# Nanobody variants against a peptidylprolyl isomerase

The target is a peptidylprolyl isomerase, or possibly one domain of it. The site considered here is a surface formed by helices.

Target sequence: MSCGVALAVSLLLSDPNVALAAAQPPPPAAAPISVASEPLFADIVARSGALKIVVQGWIDAGLMNQADFAAGPVFTGFKAQAAELAASDLQGHLILKERGTDGDLKCILRGISEDMPKKVAAIEAAATPAERRVAMDELAYLLNDNVEVITAPPQPEV

The binder is a 118-residue nanobody with three variable loops, CDR1, CDR2 and CDR3.

Starting sequence: EVQLVESGGGLVQPGRSLTLSCAASGFTIDGYIMGWYRQAPGKQRELVAAITRGYSGLADSVKGRFTISRDNAKNSIYLQMNSLRPEDTALYYCARIGSFFFPGFTVWGQGTQVTVSS

In silico complex, binder last:
């Protein structure tokens, strides 16, 4: 149910009694479950990748040097797109939580959903070009992380 | 109804060029992030290029060879592909990023096949 419960389950393998049970060969493991081809998650990947390239375009064009950048229509339009992306990450979290999968992905997507508006707000709050550049770099990193966590294969439990 | 129609794909020899076109209807492209994606057999769909009002970006794998552009009067985006390689062989999709429709917020075209044969 909560993301903290998944960490507690992982500690069972350090218990000697649990270790003896884990020594038996498990049934053949199902292939790691990838959600990258499902429509919602494919959409998150597509949108997050595109938004990352846009932010890199701002950096390349030196837009962090414009003090009124966050008041302009380029940023205002992006902010709306980022809010919709964050909502999709939350929906992804809820879907995976309902499925009851053991992977960390559902917790990571919730975290990205919560962090996205904070990274966008840091660009608005930046008082200097250097602060705005750092905020843009951090947003680009988060957008890239969103893509990578969905497209990386889940690691099998061992 | 929102529609994206790709055209301009085909079979070409390595080193040749193609221009892909994507005509949009049911919305105006000016206010959206538009993109080109491709999917090779057995691979995941990957972003190739994205364009917004005044700014664009290209995937590293195509920088220096491809160019994205748009024409608001024709409500269309274009992908100029130069110095084509066999690894560029894929189904190429036009996309409107940030689709309002559920499921699949991104609106996709049906794709146009590009085949680069060595």
């Amino acid at each position: 149910m909560s993301c903290g419960v998944a960490l507690a389950v992982s500690l069972l393998l350090s218990d000697p009694n649990v270790a003896l049970a884990a020594a038996q060969p498990p049934p053949p493991a199902a292939a790691p479950i990838s959600v990258a081809s499902e429509p919602l998650f494919a959409d998150i990947v597509a949108r997050s990748g595109a938004l990352k390239i846009v932010v890199q375009g701002w950096i390349d064009a030196g837009l962090m040097n414009q003090a009124d950048f966050a008041a302009g229509p380029v940023f205002t339009g992006f902010k709306a797109q980022a809010a919709e992306l964050a909502a999709s990450d939350l929906q992804g979290h809820l879907i995976l939580k309902e499925r009851g999968t053991d992977g960390d992905l559902k917790c990571i997507l919730r975290g990205i959903s919560e962090d996205m508006p904070k990274k966008v707000a840091a660009i608005e709050a930046a008082a200097t070009p250097a602060e705005r550049r750092v905020a843009m770099d951090e947003l680009a990193y988060l957008l890239n992380d969103n893509v990578e966590v969905i497209t990386a294969p889940p690691q099998p439990e061992v | 109804e929102v529609q994206l129609v790709e055209s301009g794909g085909g079979l070409v020899q390595p080193g040749r060029s193609l221009t892909l076109s994507c005509a949009a209807s049911g919305f105006t492209i000016d206010g959206y992030i538009m993109g080109w994606y491709r999917q090779a057999p057995g691979k995941q769909r990957e972003l190739v290029a994205a364009i917004t009002r005044g700014y664009s970006g290209l995937a590293d794998s195509v920088k220096g060879r491809f160019t994205i552009s748009r024409d608001n009067a024709k409500n269309s985006i274009y992908l100029q592909m130069n110095s084509l390689r066999p690894e560029d062989t894929a189904l190429y999709y036009c996309a409107r990023i940030g689709s309002f429709f559920f499921p699949g917020f991104t609106v996709w075209g049906q794709g146009t096949q590009v085949t680069v044969s060595s």

Residues are numbered sequentially along each chain. All structures and outcomes are computed rather than measured, with each effect taken from a comparison of predicted interfaces. Every step changes the working design, meaning the best binder so far.

## Step 1: A to I at position 50, T to H at position 106

The starting binder cannot be placed reliably on the target, so its A50 (CDR2) and T106 (CDR3) have no assignable contacts. The variant scores below the start and is set aside. Its placement is also uncertain, leaving no contacts to explain the result.

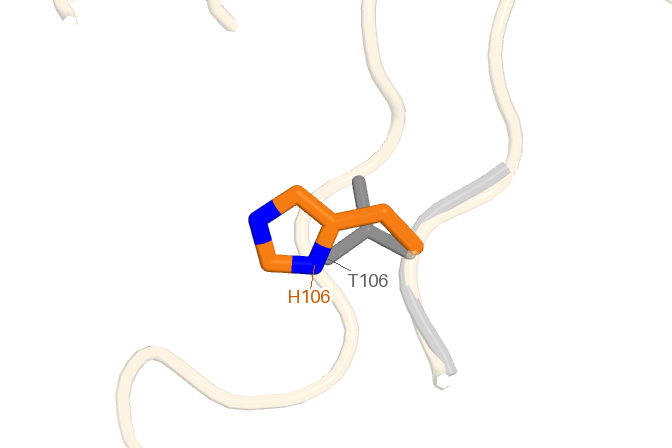
T to H at position 106, with the old binder overlaid on the new pose, the old side chain gray and the new orange; target residues, blue elsewhere, are too distant to appear. The close-ups each come from a single predicted structure, whose polar contacts are dashed; the text goes by what most predictions agree on, which may be fewer bonds.

## Step 2: T to L at position 52, F to G at position 101

Binder T52 (CDR2) and F101 (CDR3) likewise have no defined partners. This pair scores above the start and becomes the working design. L52 now rests against target V54, while G101 grazes target E84. A new hydrophobic contact, the removal of an obstructive ring, or both may help the binder settle.

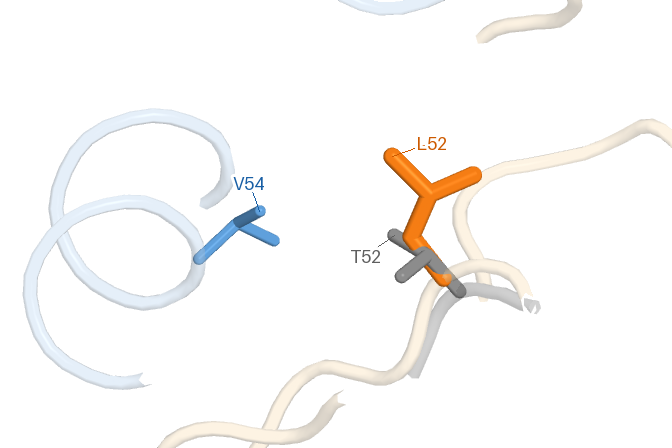
T to L at position 52, beside target V54.

## Step 3: I to H at position 33, G to F at position 57

In CDR1, I33 packs against target L51 and Q81; in CDR2, G57 just reaches target I53. The variant scores far below the working design. It has no reliable placement, perhaps because histidine disrupts nonpolar packing or because phenylalanine needs more room than glycine leaves.

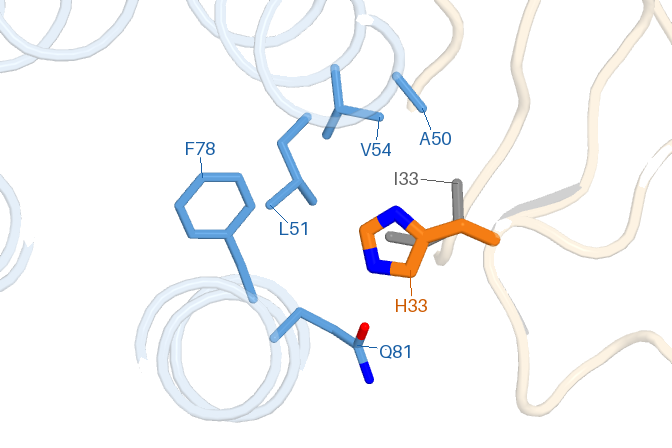
I to H at position 33, overlaid on the earlier pose with target A50, L51, V54, F78 and Q81.

## Step 4: G to I at position 57, G to S at position 98

Binder G57 skims target I53, and G98 in CDR3 lightly touches target R47 and Q81. Replacing both gives a score far below the working design. The pose again becomes uncertain. Either glycine may permit a close approach or a backbone shape that larger residues resist.

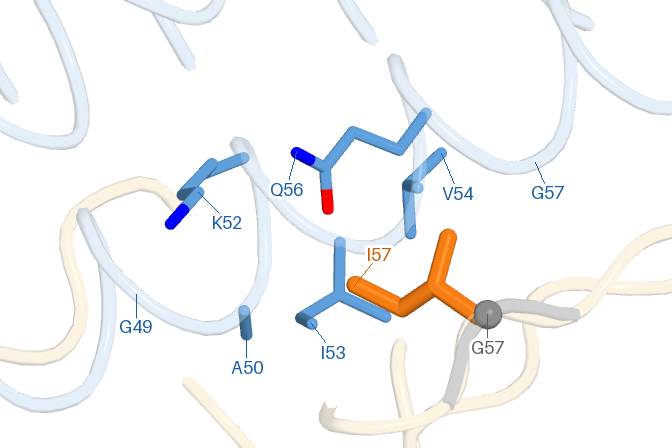
G to I at position 57, overlaid on the earlier pose near target A50, I53 and V54.

## Step 5: G to T at position 98

Here binder G98, at the edge of target R47 and Q81, changes alone. The result falls below the working design, so glycine stays. T98 makes the same faint contacts, which do not explain the drop, although a branched side chain could strain the loop.

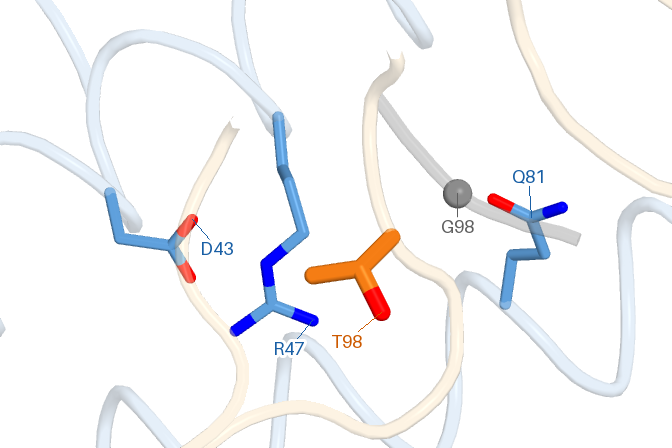
G to T at position 98, with target D43, R47 and Q81.

## Step 6: R to D at position 53, F to R at position 100

R53 in CDR2 has no consistent partner, and F100 in CDR3 only brushes target Q81. The variant scores far above the working design, and both changes carry forward.

D53 lightly contacts target P73, V74 and G77, as R100 does target Q81 and E84. Elsewhere, target Q81 gains a hydrogen bond from the backbone of binder G31 and packing from binder L52, while binder F102 meets target Q91. Binder L47 and I97 lose their packing with target G49 and R47, respectively. The gain may reflect a broader resettling of the interface and cannot be assigned to either change alone.

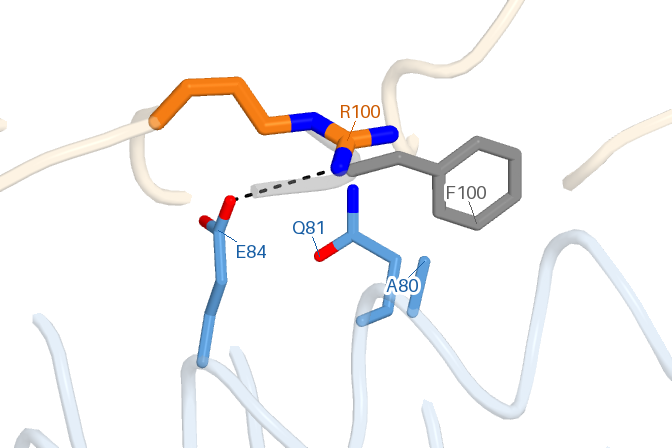
F to R at position 100, with the old binder overlaid on the new pose beside target A80, Q81 and E84.

## Step 7: S to N at position 99, R to S at position 100

In CDR3, the S99 backbone hydrogen-bonds to target R47, and R100 grazes target Q81 and E84. The variant scores about level with the working design and is not adopted. N99 keeps the bond, S100 brushes only E84, and binder F102 loses its packing with target Q91. A backbone bond can survive a side-chain swap, and arginine appears dispensable here.

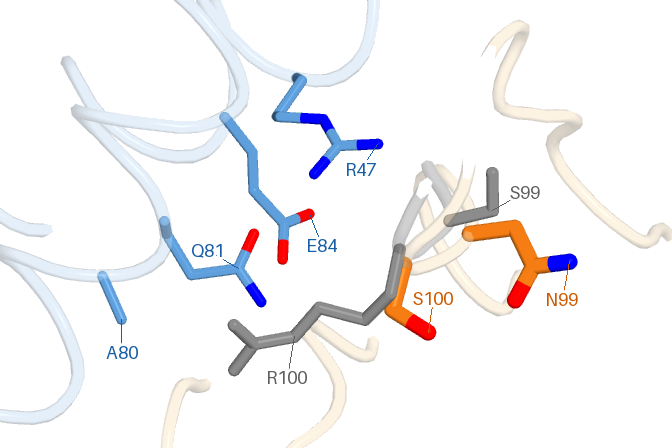
S to N at position 99 and R to S at position 100, with target R47, A80, Q81 and E84.

## Step 8: I to D at position 97, G to R at position 104

Within CDR3, I97 sits against target A46 and A50, and G104 just reaches target P39 and D43. Together the changes score far below the working design. No dependable pose remains. Burying aspartate against two alanines is probably costly, though arginine may also disturb the loop.

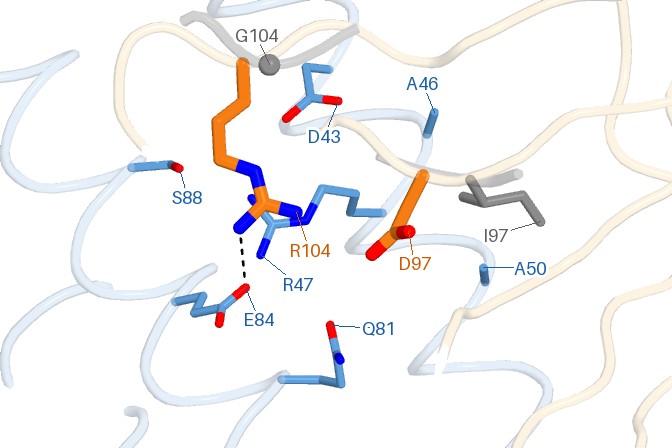
I to D at position 97 and G to R at position 104, with target residues including D43, A46, R47 and A50.

## Step 9: R to F at position 100, F to P at position 102

Binder R100 skims target Q81 and E84, while its CDR3 neighbor F102 packs against target L40 and Q91. The score drops far below that of the working design. F100 packs against target E84 and binder I97 against target R47, but P102 has no steady contact and binder S99 loses its backbone bond. Proline may both remove useful aromatic packing and bend the loop, though its effect is not isolated.

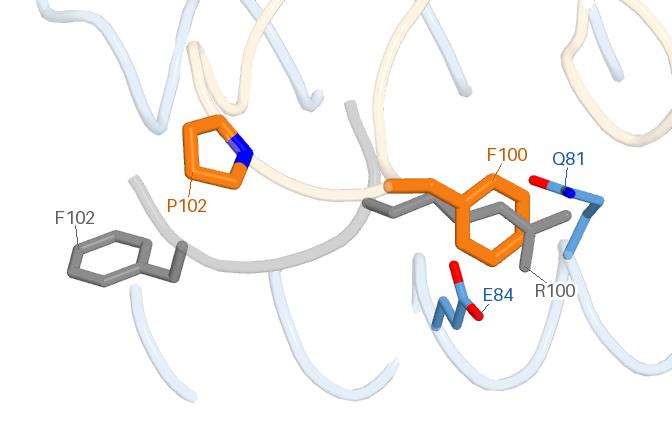
R to F at position 100 and F to P at position 102, with the old binder overlaid on the new pose near target Q81 and E84.

## Step 10: Y to T at position 55

Y55 in CDR2 lies against target L63 and V74. This single change scores above the working design and is kept. T55 still packs against V74 and adds a hydrogen bond to target W58. Threonine probably suits this spot by offering both a methyl group and a hydroxyl close to the backbone.

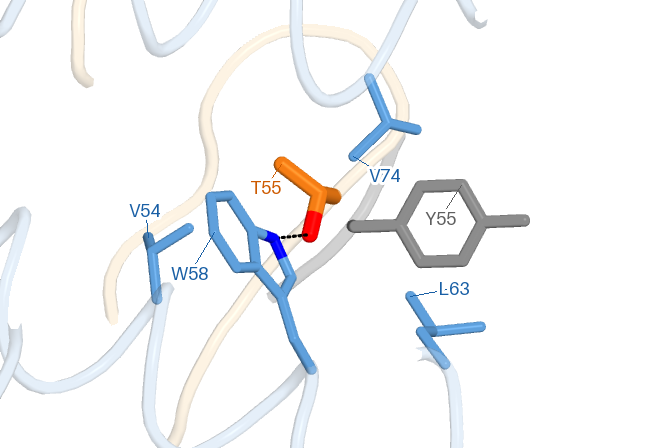
Y to T at position 55, with target V54, W58, L63 and V74.

## Step 11: L to Q at position 52

Binder L52 now packs against target F78 and Q81. Glutamine scores below leucine, which stays. Q52 retains F78 and hydrogen-bonds to the backbone of target V74, but no longer packs against Q81. Binder T55 gains packing with target W58, and binder F105 and T106 engage target D43, while binder S99 loses its bond. The added contacts apparently do not repay these losses and the cost of burying a polar amide.

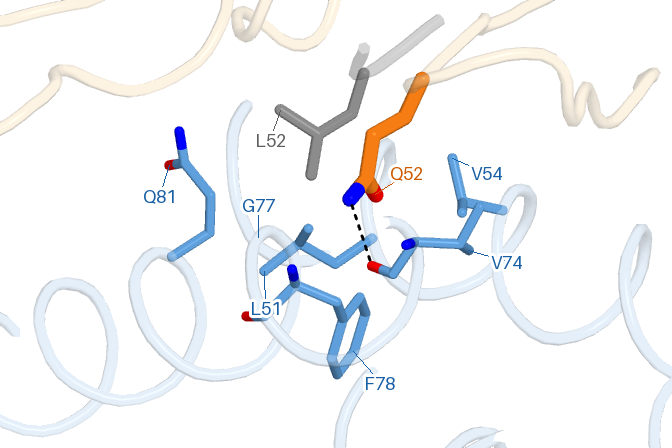
L to Q at position 52, with target L51, V54, V74, G77, F78 and Q81.

## Step 12: S to D at position 99, F to Y at position 105

Binder S99 bonds through its backbone to target R47, and F105 in CDR3 rests on target P39. The score is essentially unchanged, and the working design stands. Both new residues preserve those contacts, although binder F102 loses its packing with target L40. Either aromatic ring seems able to cover the proline, and a negative charge near R47 brings no evident benefit.

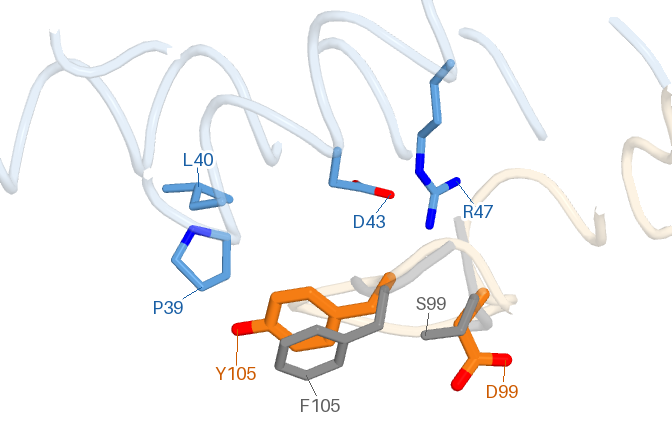
S to D at position 99 and F to Y at position 105, with target P39, L40, D43 and R47.

## Step 13: A to F at position 50, I to W at position 97

Binder A50 fits against target A50 and I53, and binder I97 against target A46 and A50. With both enlarged, the variant scores far below the working design. It can no longer be placed with confidence, suggesting that this closely packed helix face lacks room for one or both rings.

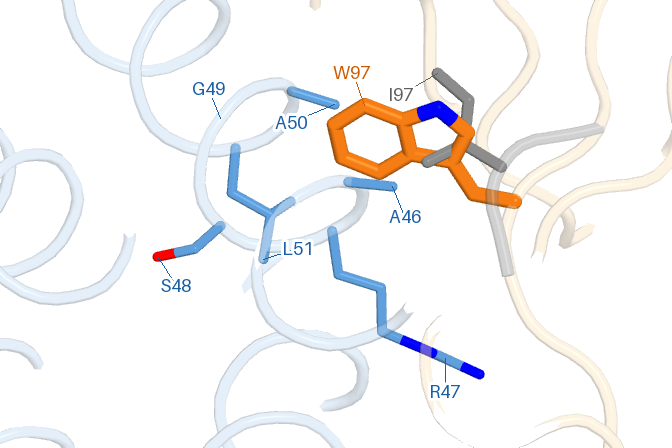
I to W at position 97, overlaid on the earlier pose with target A46 through L51.

## Step 14: G to N at position 31, L to I at position 58

The backbone of G31 in CDR1 hydrogen-bonds to target Q81, while L58 in CDR2 grazes target I53. The pair scores roughly even with the working design and is not carried forward. N31 only brushes Q81, and I58 keeps the light contact with I53. That hydrogen bond may therefore contribute little.

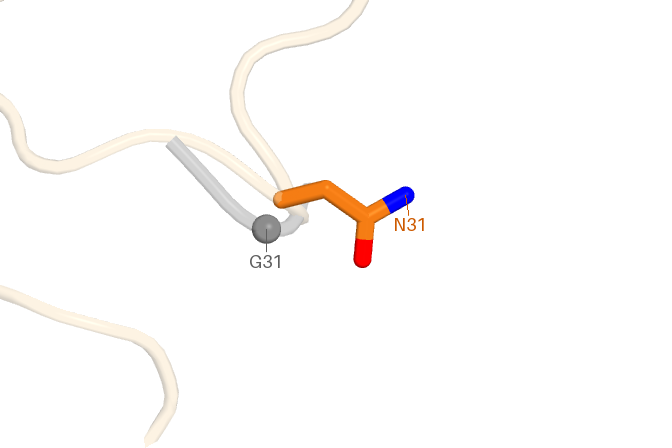
G to N at position 31, with no target residue near enough to draw.

## Step 15: L to F at position 52, L to W at position 58

Binder L52 sits against target F78 and Q81, and binder L58 skims target I53. The aromatic pair scores far below the working design. F52 keeps both partners and adds target G77, while binder W58 remains marginal. Binder T55 gains packing with target W58, and binder R100 gains packing and a salt bridge with target E84. These contacts do not explain the decline, though crowding is possible.

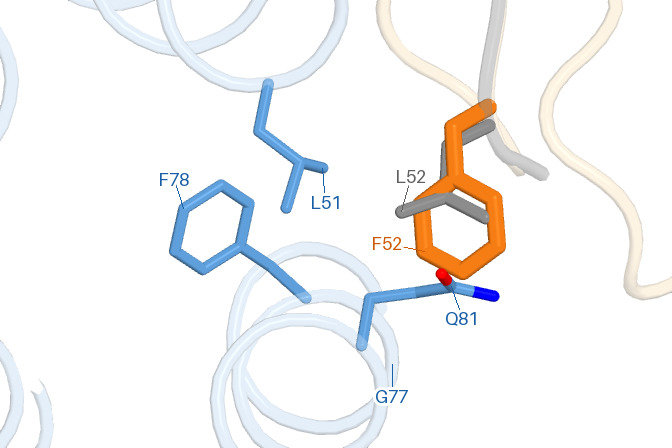
L to F at position 52, with target L51, G77, F78 and Q81.

## The resulting design and the target's preferences

The best design overall comes from step 10 and scores far above the start, with a confidently predicted interface. Its changed residues are L52, D53, T55, R100 and G101.

Final sequence: EVQLVESGGGLVQPGRSLTLSCAASGFTIDGYIMGWYRQAPGKQRELVAAILDGTSGLADSVKGRFTISRDNAKNSIYLQMNSLRPEDTALYYCARIGSRGFPGFTVWGQGTQVTVSS

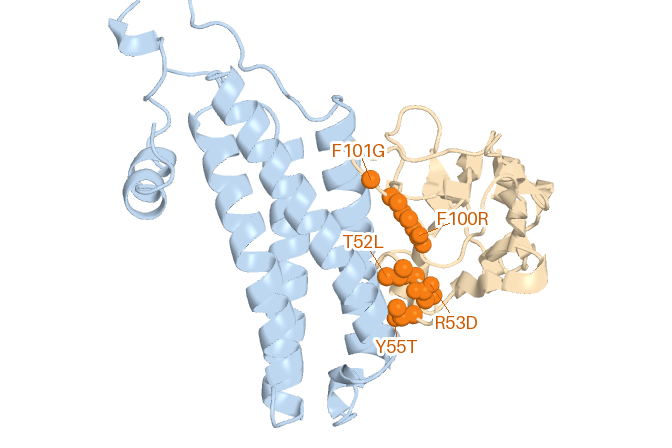
The final complex, with the target pale blue, the binder pale orange and side chains that differ from the start as orange spheres.

The predictions favor compact nonpolar side chains at the center of the interface. Binder A50, I97 and framework L47 cover the patch formed by target A46, A50 and I53, while binder I33 and L52 meet target L51, F78 and Q81. Aromatic rings suit binder position 102, against target L40, S88 and Q91, and position 105, against target P39.

Among polar contacts, the predictions favor threonine at binder position 55, bonding to target W58. Binder position 99 reaches target R47 through its backbone and tolerates serine, asparagine or aspartate. Framework K63 forms a modelled salt bridge with target D60, although no step tests it.

The predictions disfavor replacing the binder's glycine at 98 or placing glutamine at 52. On the less certain evidence of paired changes, they also argue against bulk at 57, large rings at 50, 52, 58 or 97, charge at 97 or 104, histidine at 33 and proline at 102.